# Nanobody variants against a plant serine/threonine-protein kinase

The starting design is a nanobody that sits on a mostly helical surface of a flowering-plant serine/threonine-protein kinase, chiefly through CDR2 and CDR3.

Target sequence: MQLSFQMWTDQLQETINSKKKGDAAFRHNDFKAAIECYTQFIDVGTMVSPTVYARRSLSYLMSDLPQEALSDALQAQVISPVWHIASYLQAAALLALGKKNEAQTPLKEGSVLESQRNNVT

Starting nanobody: QLQLVESGGGLVQAGGSMRLSCAASGTSSSNIMGWHRQAPGKQRELVARILGGYTYYDDSVKGRFTISRDNTKNTVYLQMNSLKVEDTAVYYCAALSLNLSLSGGESSHYWGQGTQVTVSS

Co-folded model of the target and the binder:
């Protein structure tokens, strides 16, 4: 289905508003509200943000929903493959699931990526 | 190894206040810390969590309980106000270690021994 320009501008406004509300909820530790707003951002689909997935992942982790946290951490990594935060969120979610051995790879990867960022010559 | 030592439980009248403490020893700088409770005949449930500046509360305690952390003492507190009879439970301090060693023999999940909180009408 092709979107009309008018439909696109309405959807863009809705996407911007959903992220704004989600970020406010996240800042105030309202993780349930943050998850709802970020889900609306993703469902409208006019924009792609690895930060939205990362913040929803942390919100799930704090809410003791580690499987959902893992799924979002993986999506953040797909969008931003060399981002150490996505790897660390993966590791944290896997540890929360009791999957210690599986957490080793993303934990090591996050460490390597962070080290590469910090050692810019 | 992370070791958790709880204190502060006891008997309190409904409407009263109580503060639980959980001292963490060992390597604990990047842990998710929290409190769970188990009432008689019920499953253990999450009450509150803290990671850095991020806090989570179950809806049943929001506005009455406050989780906080003293990094200088490596201690997590649960301030419980406006206590109700239904808050009666064994309260467990819990930690999820995010600084997992690559060597075997370490756990990601740590639990205290539990402290009884009894709220009388």
């Amino acid at each position: 289905m092709q979107l009309s320009f008018q439909m696109w501008t309405d959807q863009l406004q809705e996407t911007i508003n959903s992220k704004k509300k989600g970020d406010a909820a996240f800042r105030h530790n309202d993780f349930k509200a943050a998850i709802e707003c970020y889900t609306q951002f993703i469902d409208v689909g006019t924009m792609v943000s690895p930060t939205v997935y990362a913040r929803r992942s942390l919100s799930y982790l704090m809410s003791d929903l580690p499987q959902e946290a893992l799924s979002d951490a993986l999506q953040a990594q797909v969008i931003s493959p060399v981002w150490h935060i996505a790897s660390y969120l993966q590791a944290a979610a896997l540890l929360a699931l009791g999957k210690k051995n599986e957490a080793q790879t993303p934990l090591k990867e996050g460490s390597v990526l962070e080290s590469q960022r910090n050692n810019v010559t | 190894q992370l070791q958790l030592v709880e204190s502060g439980g006891g008997l309190v009248q409904a409407g009263g206040s109580m503060r639980l403490s959980c001292a963490a020893s060992g390597t604990s700088s990047s842990n998710i810390m929290g409190w769970h409770r188990q009432a008689p005949g019920k499953q253990r449930e999450l009450v509150a969590r803290i990671l850095g500046g991020y806090t989570y509360y179950d809806d049943s305690v929001k506005g009455r309980f406050t989780i906080s952390r003293d990094n200088t003492k490596n201690t997590v507190y649960l301030q419980m106000n406006s206590l109700k009879v239904e808050d009666t439970a064994v309260y467990y301090c819990a930690a999820l270690s995010l600084n997992l060693s690559l060597s075997g023999g370490e756990s990601s999940h740590y639990w205290g021994q539990g402290t009884q909180v009894t709220v009388s009408s």

CDR2 covers target F26, F31 and M62 and pairs with target D64, while CDR3 lies along target A92, L95, A96 and L107. Numbering is sequential along each chain. All structures and binding effects here are computed, not measured. Each variant carries one substitution in the parent, the best nanobody so far.

## 1. L to I at position 96

In CDR3, L96 rests against target L95 and A96. Does isoleucine here outperform the parent?

Yes, it is predicted to bind better, and this variant becomes the parent. I96 touches the same two residues, so its different branching may simply fit this helix more closely.

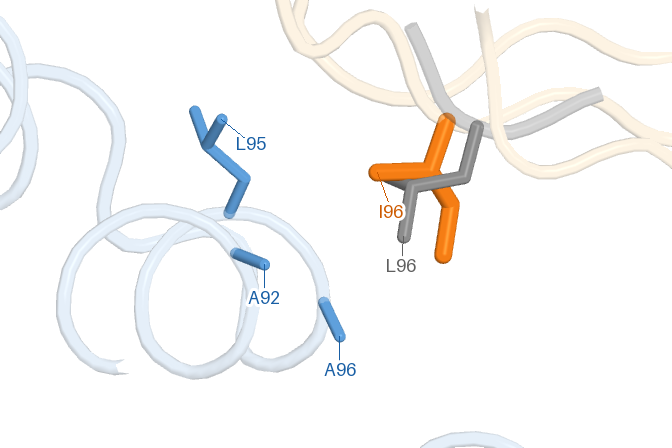
L (gray) to I (orange) at position 96, with target A92, L95 and A96 in blue. These views use one predicted model apiece and draw its polar contacts as dashes; the description keeps to bonds found in a majority of the models.

## 2. N to S at position 99

N99 in CDR3 has no lasting target contact. Would serine bind better or worse?

Neither: predicted binding is about the same, and the parent stays. S99 also makes no steady contact, which probably explains the tolerance.

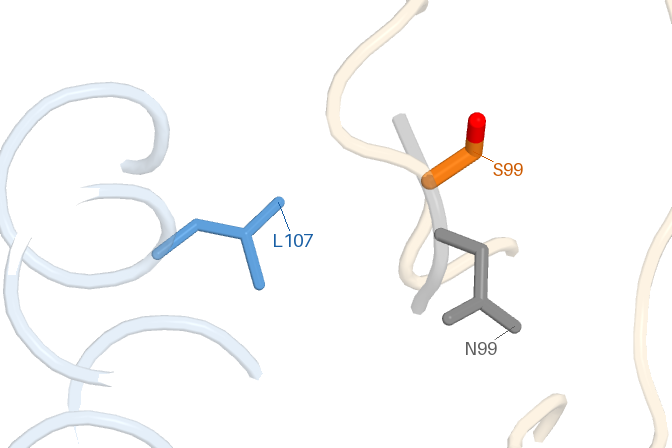
N to S at position 99, with target L107.

## 3. Y to I at position 54

In CDR2, Y54 lies against target F26, F31, L58 and M62. Is isoleucine expected to improve, impair or maintain binding?

It likely impairs binding greatly, so Y54 stays. No reliable bound arrangement emerges. Isoleucine, short and branched near the backbone, may reach this hydrophobic patch poorly.

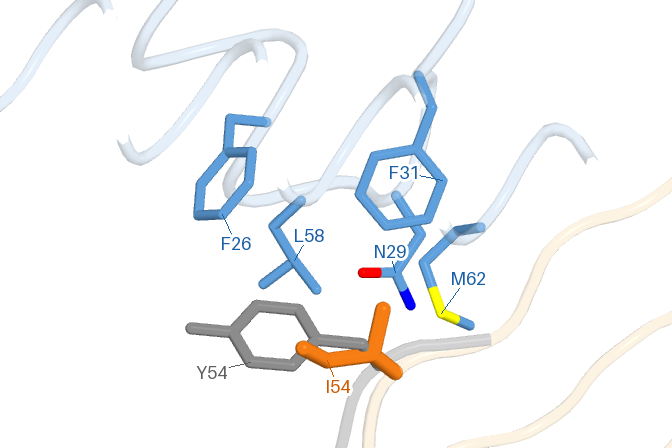
Y to I at position 54, with target F26, F31, L58 and M62.

## 4. L to S at position 102

L102 in CDR3 only grazes target Q104. What does serine do to binding?

A large reduction is predicted, and L102 stays. The variant cannot be placed with confidence, a result that leucine's faint contact does not explain.

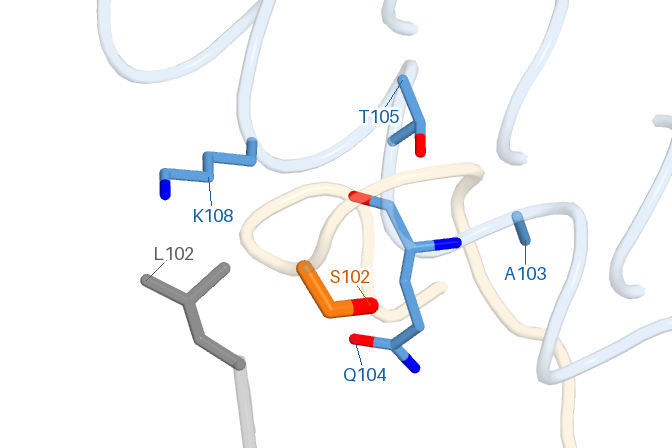
L to S at position 102, overlaid on the parent's pose, with target Q104 and K108.

## 5. S to L at position 101

S101 in CDR3 makes no consistent target contact. Does leucine outperform it?

No, predicted binding is far worse, so S101 remains. The model finds no convincing placement, perhaps because a bulky hydrophobic group alters the loop's shape.

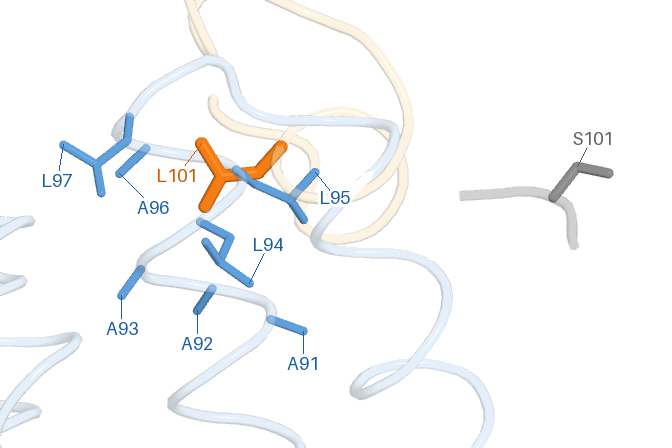
S to L at position 101, overlaid on the parent's pose, with target A91 through L97.

## 6. I to W at position 96

The parent's I96 contacts target L95 and A96. Would tryptophan bind better or worse?

Far worse, by prediction, and I96 is kept. The docking becomes uncertain; the large indole ring probably lacks room against the helix.

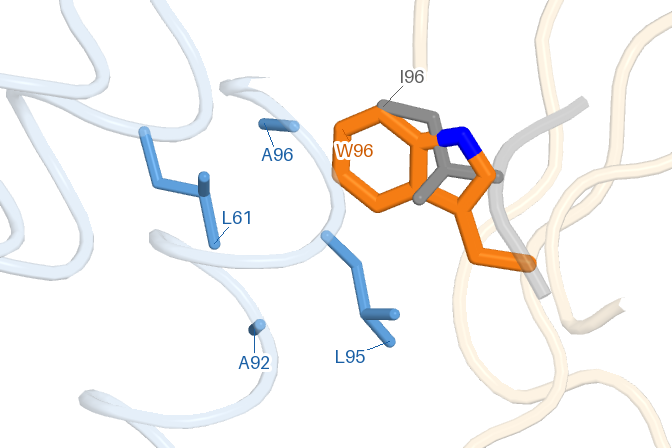
I to W at position 96, with target L61, A92, L95 and A96.

## 7. R to N at position 49

In CDR2, R49 hydrogen-bonds to the target's L61 backbone, touches its M62 and D64, and forms a salt bridge with that aspartate. Should asparagine improve, impair or maintain binding?

It is predicted to impair binding severely, so R49 stays. The nanobody docks differently, with N49 hydrogen-bonding to target Y88, S111 and E114. A short, neutral side chain presumably cannot hold the original anchor.

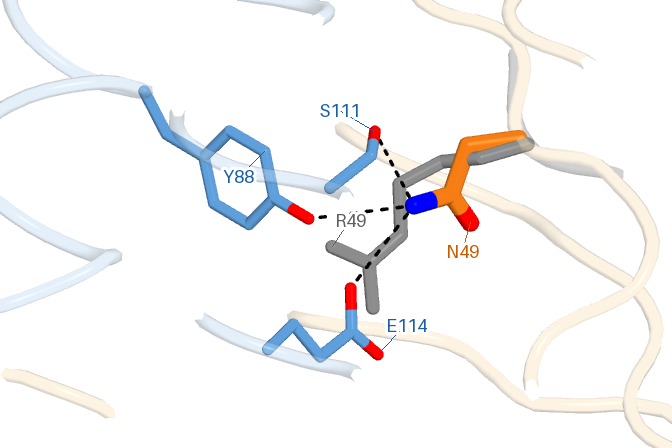
R to N at position 49, with the parent overlaid on the new pose beside target Y88, S111 and E114.

## 8. E to D at position 106

E106 in CDR3 hydrogen-bonds through its backbone to target K100. What is the outcome with aspartate?

A predicted improvement, making this variant the parent. D106 lies against target K100 and forms a salt bridge with it, suggesting that the shorter side chain positions its charge better.

Other shifts may contribute. Binder L51, T55 and L98 gain contacts with target L58, N29 and A91, respectively. Binder R49 loses its packing against target D64 but keeps the salt bridge, and binder Y54 leaves target L58 and M62.

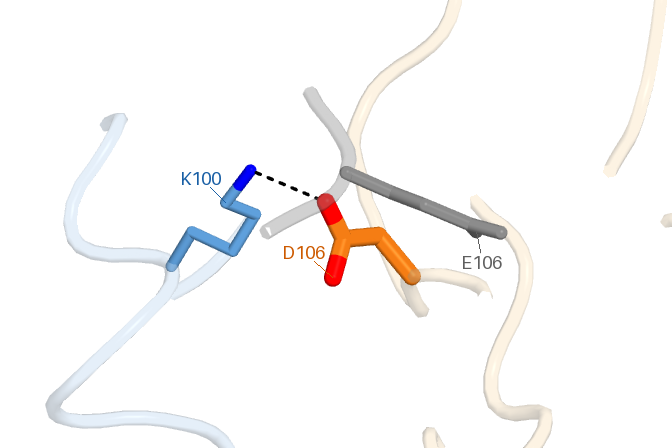
E to D at position 106, with target K100.

## 9. R to Y at position 49

R49 still engages target L61, M62 and D64. Does tyrosine outperform it?

No, it falls far short in predicted binding and is dropped. No dependable pose appears, plausibly because a rigid, neutral ring cannot replace the salt bridge.

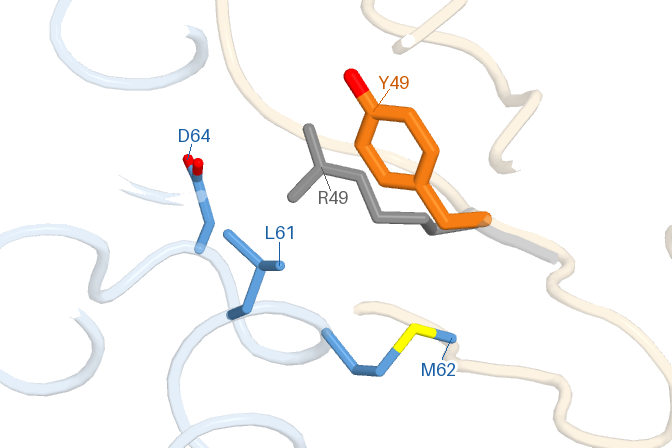
R to Y at position 49, overlaid on the parent's pose, with target L61, M62 and D64.

## 10. S to W at position 108

S108 in CDR3 brushes target L95 and K100. Would tryptophan bind better or worse?

Much worse in the model, so the parent stands. The complex has no trustworthy arrangement, which suggests too little space for the ring.

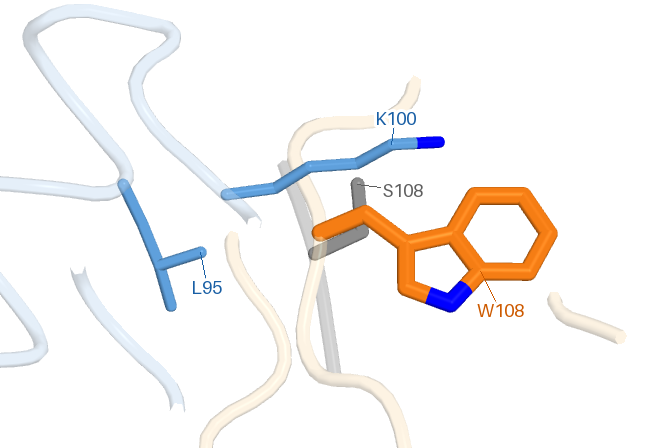
S to W at position 108, with target L95 and K100.

## 11. Y to F at position 54

Y54 now rests on target F26 and F31. Is phenylalanine expected to improve, impair or maintain binding?

It likely maintains binding, and the parent is unchanged. F54 keeps both contacts and adds target L58, so tyrosine's hydroxyl seems dispensable.

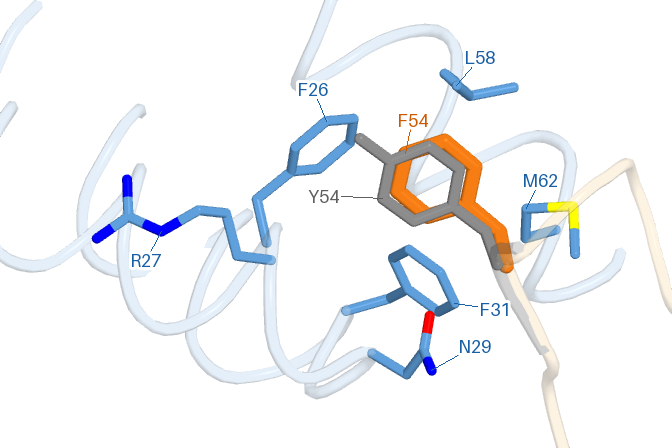
Y to F at position 54, with target F26, F31 and L58.

## 12. S to G at position 101

S101 still has no steady partner on the target. What does glycine do to binding?

No meaningful shift is predicted, and serine stays. G101 also lacks a partner, though binder D59 gains a salt bridge to target K32 and binder S108 settles against target K100. Small size may be what this loop position needs.

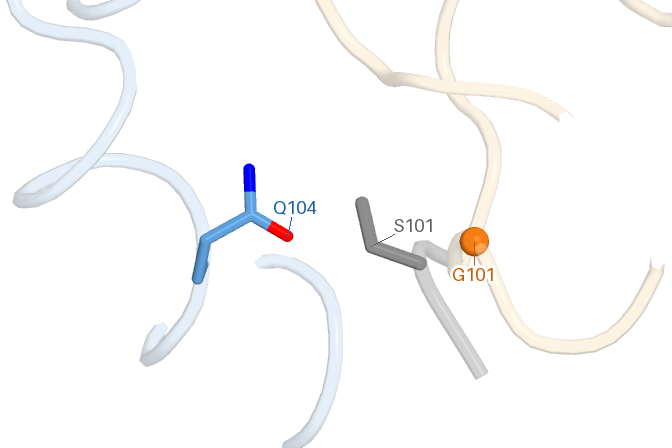
S to G at position 101, with target Q104.

## 13. S to G at position 108

S108 has only light contact with target L95 and K100. Does glycine outperform it?

Yes, predicted binding is better, and this variant becomes the parent. G108 merely skims target L95, but binder S107 gains hydrogen bonds to target Q104 and, through its own backbone, to target K100. Glycine's small size or flexibility may let its neighbor settle closer.

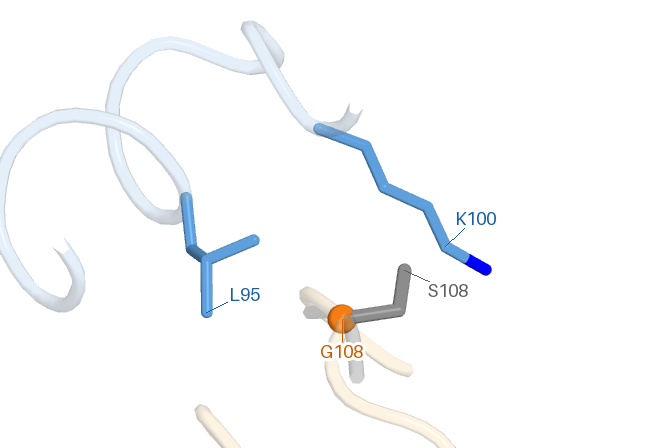
S to G at position 108, with target L95 and K100.

## 14. R to E at position 49

R49 contacts target L61 and M62 and pairs with target D64. Would glutamate bind better or worse?

Far worse, the computation indicates, so arginine remains. No clear binding mode emerges. Reversing the charge probably turns attraction to that aspartate into repulsion.

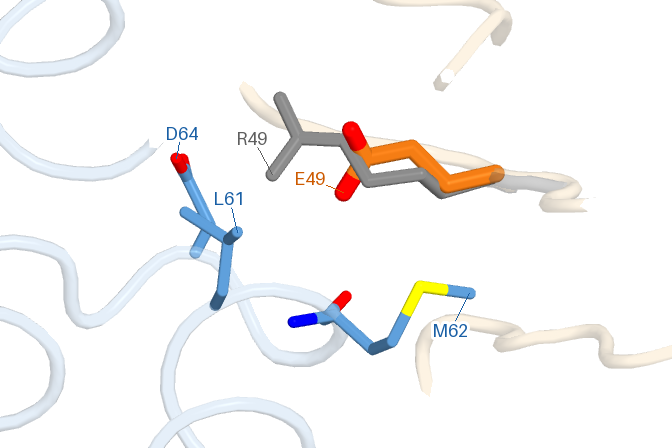
R to E at position 49, overlaid on the parent's pose, with target L61, M62 and D64.

## 15. Y to M at position 54

Y54 sits against target F26 and F31. Should methionine improve, impair or maintain binding?

It is expected to maintain binding, and tyrosine stays. M54 reaches both residues plus target L58. Since methionine is tolerated and isoleucine is not, reach and shape appear more important than aromaticity.

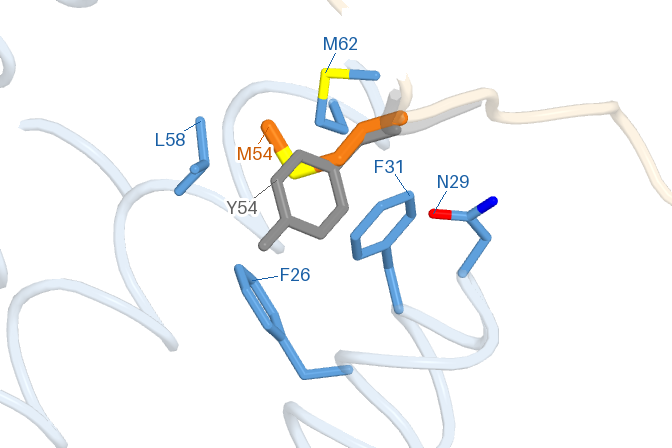
Y to M at position 54, with target F26, F31 and L58.

## 16. G to F at position 108

G108 scarcely meets target L95. What is the outcome with phenylalanine?

A large predicted reduction in binding, so glycine stays. F108 presses on target K100, but binder S107 loses both hydrogen bonds and binder H109 loses contact with target A96. The ring probably pushes this stretch out of place.

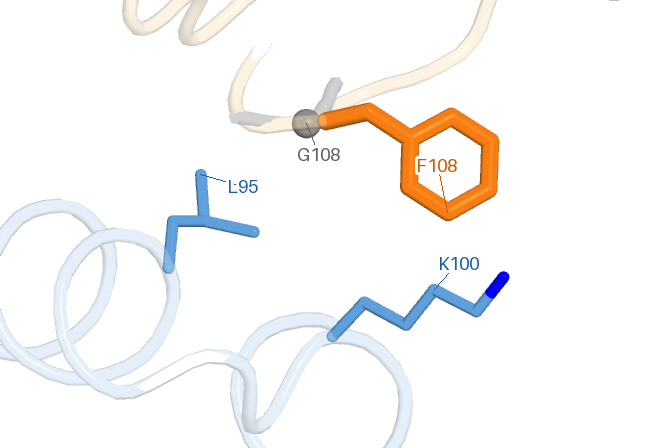
G to F at position 108, with target L95 and K100.

## What this target wants from a binder

The best design combines I96, D106 and G108. It has a confidently modelled interface and is predicted to bind far better than the start.

Final nanobody: QLQLVESGGGLVQAGGSMRLSCAASGTSSSNIMGWHRQAPGKQRELVARILGGYTYYDDSVKGRFTISRDNTKNTVYLQMNSLKVEDTAVYYCAAISLNLSLSGGDSGHYWGQGTQVTVSS

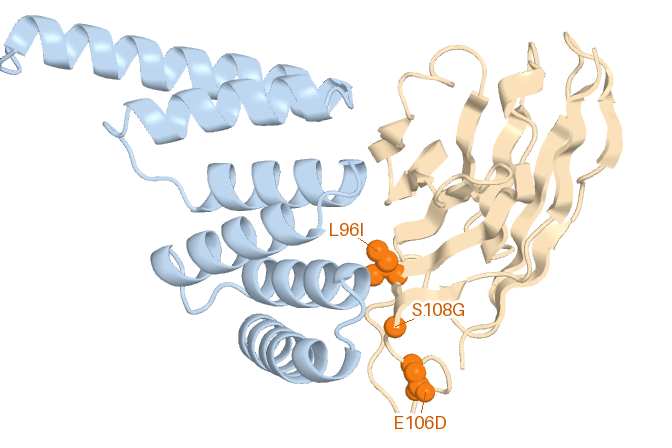
The final complex, with the target pale blue, the binder pale orange and side chains that differ from the start as orange spheres.

In CDR2, the predictions favor a long, positive arginine at 49, facing target D64, and tyrosine, phenylalanine or methionine at 54, reaching target F26 and F31. Binder L51, T55 and Y56 add contacts but are untested, as are L98 and L100 in CDR3.

Elsewhere in CDR3, they favor a compact hydrophobic isoleucine at 96, a small residue at 101, and glycine at 108, beside the hydrogen-bonding S107. They also favor leucine at 102 and aspartate at 106, although neither is among the final model's main contacts.

The predictions argue against asparagine, tyrosine or glutamate at binder position 49, isoleucine at 54, serine at 102, and added bulk at 96, 101 or 108.